The binder covers a patch of small ribosomal subunit protein uS10, from bacteria, where a helix lies beside the last strand of the chain. This surface offers nonpolar side chains between the two elements, a glutamate on the helix, and backbone groups along the strand and the connecting loop.

Target sequence: MATKVPKKTKTSSKAKAAEEATAKLRIRVMAYESKILDLSVKQIIDTALRYDAKIQGPIPLPTEIKKYTVNRAAFVYKNAREQFEMRIHKRLIDILNPSAKVIEALTNMSLPSGVNIDVKMI

Starting minibinder, 67 residues: DDEDEELSPLRKEAIELFIELMKIMSPNDPEFRELLQGFLVAMMSRGSRRAIKKFMKELRELLRRRQ

Folding the sequences together gives this model.
């Protein structure tokens, strides 16, 4: 029986690759105006790239639409039963293996008013 | 001649404290990862002084336990 165990012999190489599994900083950015959203997304990406971070995205996420009807009783004479539509635009950015410099730069950023973020580390 | 300038020094102090924590904690530590998520949200969302102080308190507690 000529048993070769090349797979077991190379276990240390695969173990190193598994131990070097990358961390991802996932940032979801949301705003009611797409222009402000895209500006904020660009600021985040530019900041990360300045410190040589690797980025996946920006990925457009489905826009959430909320509809509101104004005063259904008080506007009978106004012909316009106005429905207001508020759209929440969303983008997803992944920053791969963020360094301390990238994190410091992100925390120093000033995002425009009306932009919400959510951060997950994966 | 402004009244709320103290927020900017507080933010700088919080960032420095977090960077010190990053030097001694493993990036794979689940506790560190959760703290990083909340800290980034607070800082990037221009968190209030109270929110920043709360994270600083958590950072100091974690640093203390590591030593």
């Amino acid at each position: 029986m000529a048993t070769k165990v090349p797979k077991k012999t190379k276990t240390s190489s695969k173990a190193k690759a598994a131990e070097e599994a990358t961390a991802k900083l996932r940032i979801r950015v949301m705003a009611y105006e797409s222009k402000i959203l895209d500006l904020s997304v660009k600021q985040i990406i530019d900041t990360a790239l300045r410190y040589d971070a690797k980025i996946q995205g920006p990925i457009p996420l489905p826009t959430e639409i909320k509809k509101y009807t104004v005063n259904r009783a008080a506007f009978v004479y106004k012909n316009a039963r106005e429905q207001f539509e508020m759209r929440i635009h969303k983008r997803l950015i992944d920053i791969l293996n963020p360094s301390a410099k990238v994190i410091e730069a992100l925390t120093n950023m000033s995002l425009p008013s009306g932009v919400n973020i959510d951060v997950k580390m994966i | 001649d402004d009244e709320d300038e103290e927020l900017s020094p507080l933010r700088k102090e919080a960032i420095e404290l977090f960077i010190e924590l990053m030097k001694i904690m493993s990036p794979n530590d689940p506790e560190f990862r959760e703290l990083l998520q909340g800290f980034l949200v607070a800082m990037m969302s221009r968190g209030s002084r109270r929110a920043i102080k709360k994270f600083m308190k958590e950072l100091r507690e974690l640093l203390r336990r590591r030593q």

The binder's first helix rests on the target helix through I15, F18, I19 and M22. Its second helix follows the target strand through Q37, L40, V41 and M44. Below, target residues are always marked as such, and all others belong to the binder. Every structure and outcome here comes from computational prediction, with no binding measured.

## Mutant 1: R33K

Relative to the starting design, which is the current lead, R33K probably binds about the same. Arginine and lysine both lie against target M121 from the second helix, suggesting that either long, basic side chain serves. Elsewhere, M44 gains contacts with target M109 and L111, while R46 loses its hydrogen bond to target S110. The change is not kept.

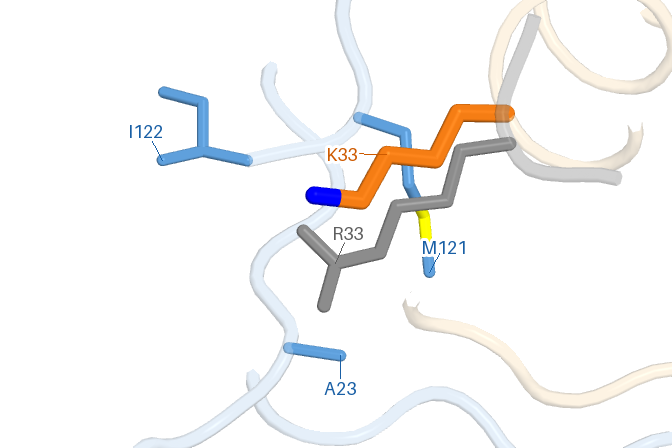
R33K near target A23, M121 and I122, with the old side chain in gray, the new one in orange and target residues in blue. Throughout, dashed lines are the polar contacts of just the one model drawn; the text goes by what most predictions agree on, which may be fewer bonds.

## Mutant 2: Q37K+L40T+R46N

With Q37K+L40T+R46N, the binder's predicted hold on the target loosens greatly. In the lead, Q37 hydrogen-bonds to the backbone of target M121, L40 rests on target L25 and V119, and the loop residue R46 bonds to target S110. The mutant cannot be placed reliably. Threonine may be too small and polar to replace L40, but its effect cannot be separated from the others.

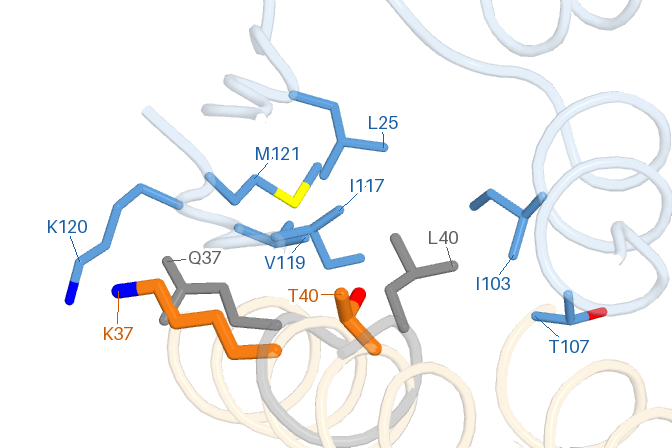
L40T and Q37K, overlaid on the lead's pose, near target L25, V119, K120 and M121.

## Mutant 3: F39Q+M43L+M44L

F39Q+M43L+M44L is predicted to make the binder far inferior to the current lead. F39 and M43 normally meet target T107, while M44 reaches target I44, L106 and I117. No dependable arrangement emerges for the mutant. Trading an aromatic ring for an amide, and flexible methionines for branched leucines, plausibly spoils the fit of the second helix.

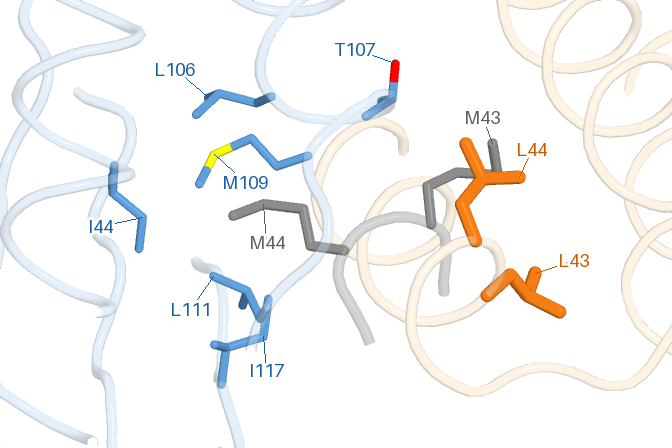
M44L and M43L, superimposed on the lead's pose, with target I44, L106, T107 and I117.

## Mutant 4: V41L

For V41L, the computed affinity is lower than that of the current lead. Valine sits against target D118 and V119, whereas the longer leucine meets target I117. L40 gains target I103, but Q37 loses target V119 and R46 loses its bond to target S110. A compact side chain seems to suit this spot beside the strand, and valine stays.

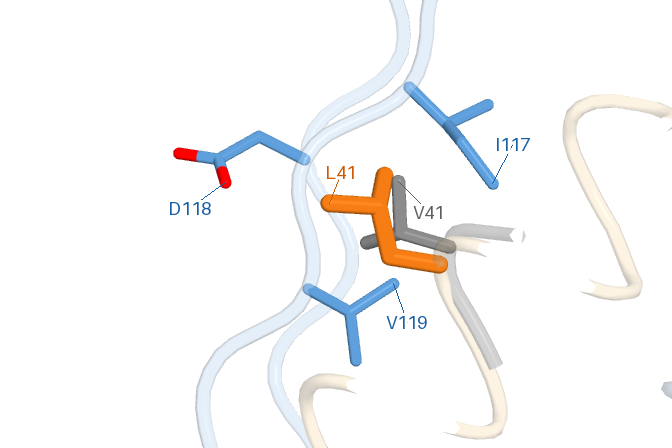
V41L beside target I117, D118 and V119.

## Mutant 5: P9R

If the binder undergoes P9R, its complex with the target is expected to form more readily. Neither residue makes a lasting contact with the target, so the benefit appears indirect. Proline lacks a backbone amide hydrogen and restricts the chain, and replacing it may let the first helix settle differently. L40 picks up target L106 and T107, and M44 adds target M109, although I15 leaves target E104. This mutant becomes the current lead.

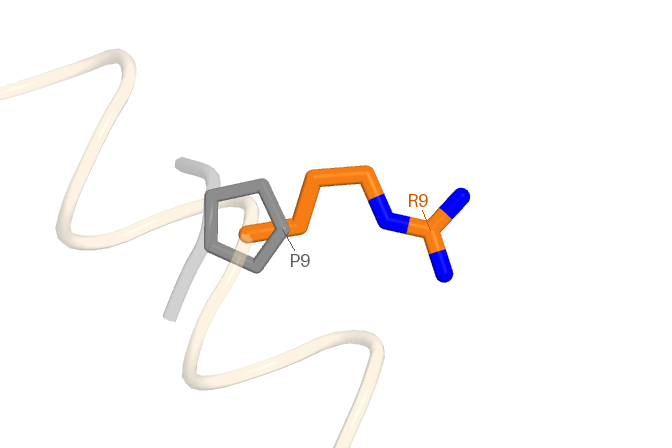
P9R, with no target residue near enough to be drawn.

## Mutant 6: R33Y+L36N+Q37N

The R33Y+L36N+Q37N mutant is predicted to bind much less avidly than the current lead. All three original residues engage target M121, and L36 also touches target I103. The mutant's position on the target is uncertain. Asparagine puts a polar group in a nonpolar setting at 36, and may be too short at 37 to reach the strand backbone. The lead is unchanged.

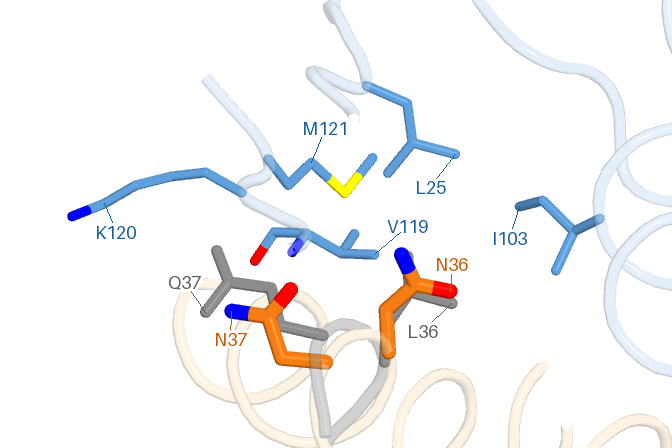
L36N and Q37N, laid onto the lead's pose, near target I103, V119, K120 and M121.

## Mutant 7: V41T+K54R+L63I

Relative to the current lead, V41T+K54R+L63I is predicted to bind worse. T41 exchanges valine's packing against target I117 and V119 for a hydrogen bond to the backbone of target V119. S45 also bonds to the strand, but I15 and L40 lose contacts with the target helix. The new bonds may not repay the lost packing, though the changes at 54 and 63, off the interface in the third helix, could also contribute.

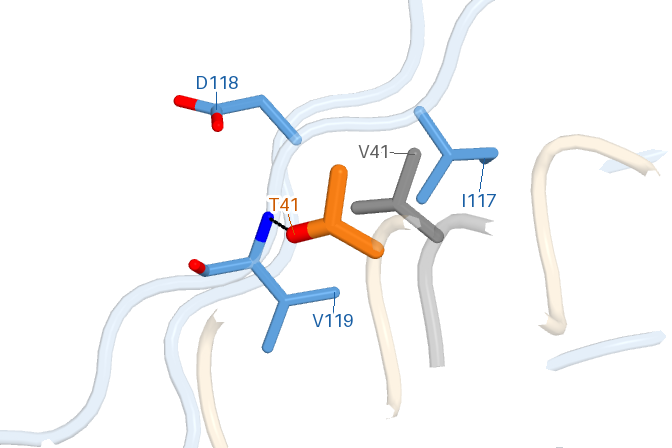
V41T alongside target I117, D118 and V119.

## Mutant 8: M44L

With M44L alone, the modelled hold on the target loosens sharply. Methionine touches target I44, L106, M109 and I117, and its backbone hydrogen-bonds to that of target L111. Leucine meets target M109, L111 and I117, but loses that bond and falls short of target I44 and L106. L40 also loses target L106 and T107. Since both side chains are nonpolar, methionine's length and unbranched shape are the likely difference. This change could by itself account for mutant 3.

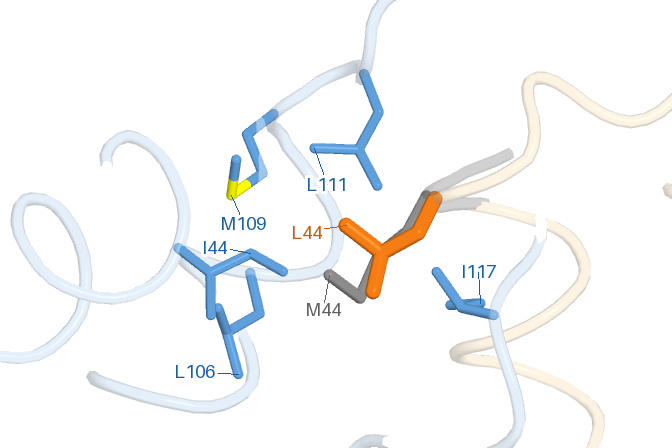
M44L among target I44, L106, M109, L111 and I117.

## Mutant 9: I19H+L36G+V41N

In predicted binding, I19H+L36G+V41N leaves the binder inferior to the current lead. Residue 19 moves from target E104 to target A100. G36 gives up target I103 and only grazes target M121, while N41 loses target I117 and bonds to the backbone of target V119. The whole binder shifts, bringing P27 to target A23 and F32 to target M121, so no single change can be blamed. None is retained.

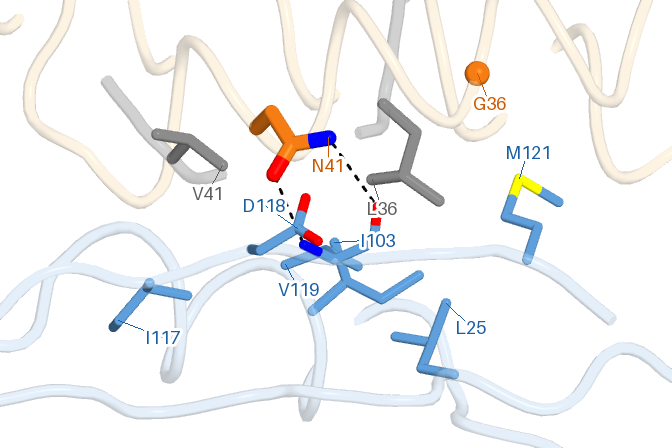
V41N and L36G with target I103, I117, D118, V119 and M121.

## Mutant 10: I19R+P27M+N28G

For I19R+P27M+N28G, the predicted affinity is higher than that of the current lead. R19 preserves isoleucine's contact with target E104 and adds a salt bridge to it. In the loop after the first helix, M27 reaches target I103 and M121, where proline has no stable contact. Residue 28 stays clear of the target, and F18 gains target T107. Both charge pairing and added nonpolar contact may help, and all three changes pass into the new lead.

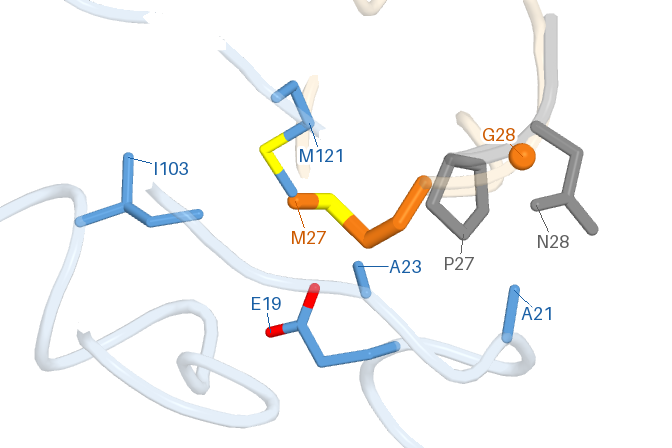
P27M and N28G near target A23, I103 and M121.

## Mutant 11: R11M+M22L+M44Y

After R11M+M22L+M44Y, the complex is expected to form far less readily. In the lead, R11 only brushes target residues 107 to 110, M22 lies on target A100 and I103, and M44 fills its nonpolar site. The mutant yields no trustworthy binding geometry. A rigid tyrosine may fit poorly where methionine can bend, although the other changes are not tested separately. The lead stands.

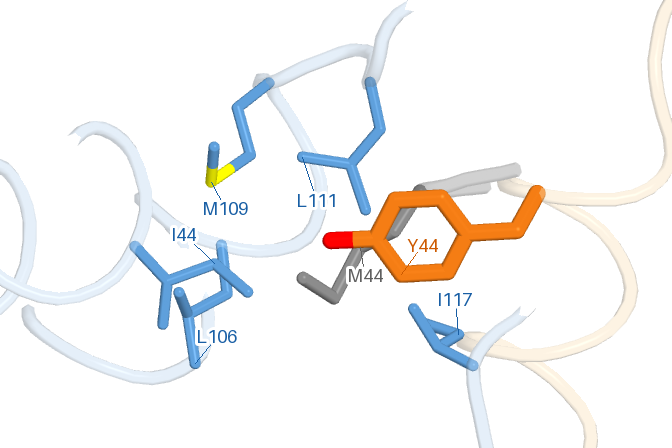
M44Y, overlaid on the lead's pose, among target I44, L106, M109, L111 and I117.

## Mutant 12: R19Y+L36V+M43K

The R19Y+L36V+M43K mutant is computed to bind far less avidly than the current lead. It removes the charge that pairs with target E104, shortens the side chain facing target I103 and M121, and puts a charge where methionine meets target T107. Any of these could be costly, but without a reliable placement the new contacts are unknown.

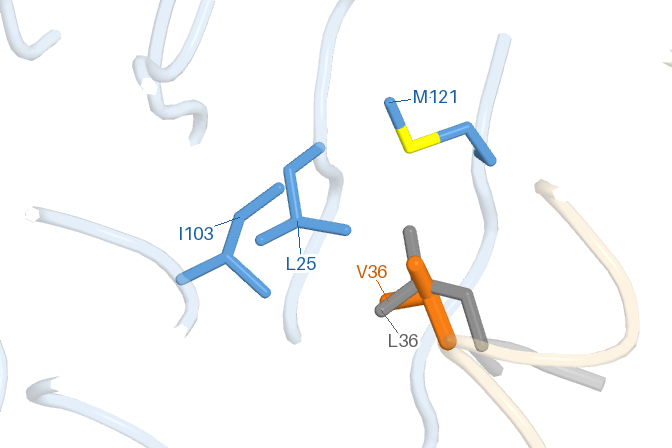
L36V, superimposed on the lead's pose, near target L25, I103 and M121.

## Mutant 13: E16R+K53R+R65E

Relative to the current lead, E16R+K53R+R65E is predicted to bind better. Position 16 lies in the first helix and the other two in the third. None touches the target consistently before or after, so the contacts do not explain the gain. Net charge is unchanged, though its redistribution might matter. All three changes are carried forward.

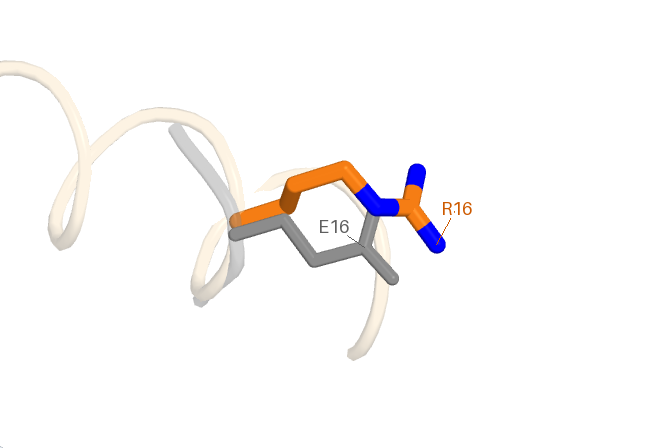
E16R, with no target residue close enough to appear.

## Mutant 14: Q37G+F39Y+S45N

With Q37G+F39Y+S45N, the binder's computed hold becomes much looser. In the lead, Q37 lies along target V119, K120 and M121 and bonds to the strand backbone, F39 meets target T107, and S45 skims target V115. The mutant has no well-defined position. Glycine is a plausible cause because it removes the bonding side chain and tends to destabilize helices, but it is not isolated here.

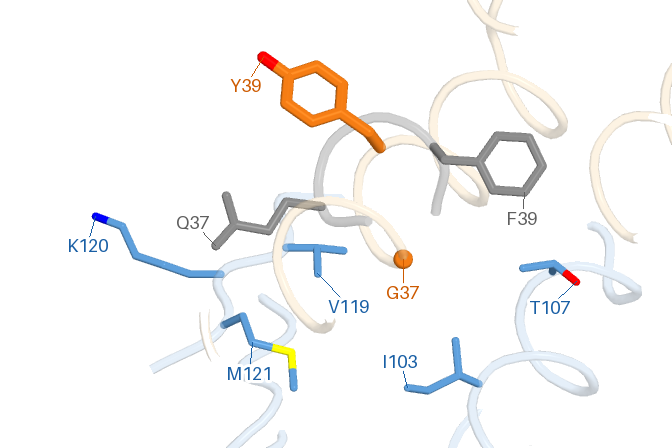
Q37G and F39Y, laid onto the lead's pose, with target T107, V119, K120 and M121.

## Mutant 15: Q37G+M44L+E58K

Q37G+M44L+E58K is expected to make the binder far inferior to the current lead. G37 loses the hydrogen bond to target M121 and keeps only a faint contact with target V119. L44 again misses target I44 and L106 and the backbone bond to target L111. Residue 58, in the third helix, remains off the interface. Because M44L is so damaging alone, this result says little about the separate cost of glycine.

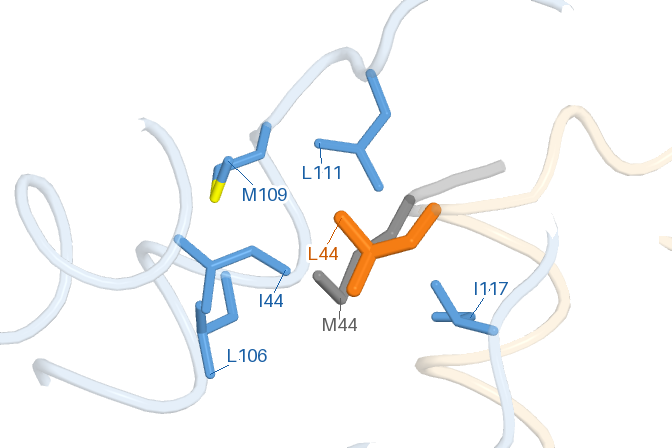
M44L beside target I44, L106, M109, L111 and I117.

## Mutant 16: R19N+L40I+R46A

For R19N+L40I+R46A, the modelled affinity is much lower than that of the current lead. N19 replaces the salt bridge to target E104 with a hydrogen bond. I40 keeps target L25 and V119 but trades target L106 and T107 for target I103. A46 cannot supply arginine's bond to the backbone of target L111, and F18 loses target T107. These losses may add up, and the lead is retained.

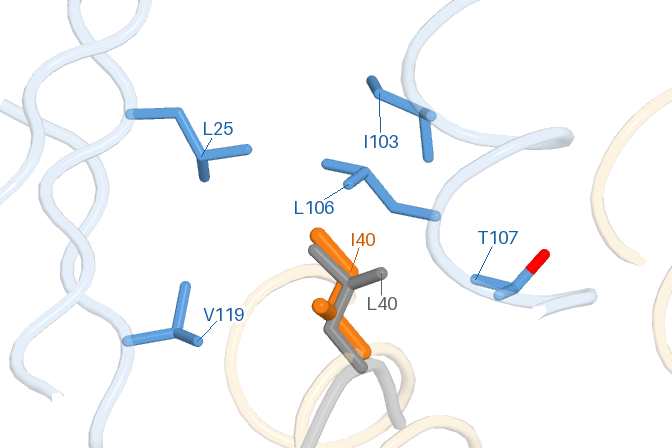
L40I among target L25, I103, L106, T107 and V119.

## Mutant 17: R19F

If the binder undergoes R19F, its complex is predicted to form much less readily. Phenylalanine rests against target A100 and E104 but cannot form the salt bridge, and F18 again loses target T107. This single change suggests that bulk is no substitute for a positive charge here, consistent with the mutants carrying tyrosine or asparagine at 19.

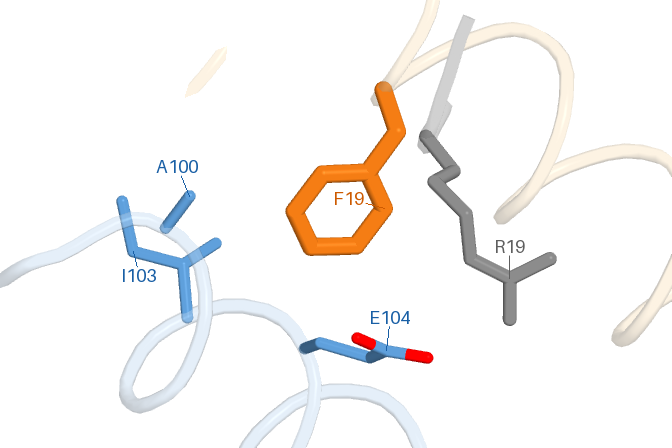
R19F near target A100, I103 and E104.

## The resulting design

The best design overall is mutant 13, which carries P9R+E16R+I19R+P27M+N28G+K53R+R65E and is predicted, with a confidently modelled interface, to bind far better than the start.

Final sequence: DDEDEELSRLRKEAIRLFRELMKIMSMGDPEFRELLQGFLVAMMSRGSRRAIRKFMKELRELLRERQ

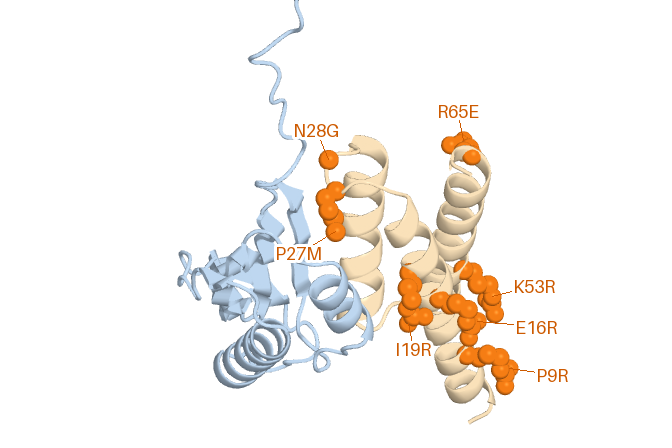
The whole final complex, with the target in pale blue, the binder in pale orange and side chains that differ from the start as orange spheres.

The predictions favor a closely fitted nonpolar core with polar anchors at its edges. Single changes give the clearest guidance: a long, flexible methionine at 44 to reach target I44 and L106, a compact valine at 41 against the strand, and arginine at 19 to pair with target E104. Position 33 accepts either arginine or lysine.

Combined changes support, less directly, glutamine at 37 for the backbone of target M121, leucines at 36 and 40, F39 and M43 against target T107, M22 and M27 against target I103, and R46 at the target loop. Away from the interface, arginine is favored over proline at 9. The predictions argue against branched or aromatic replacements at 44, larger or polar residues at 41, loss of the charge at 19, and glycine or new polar groups in the nonpolar face of the second helix.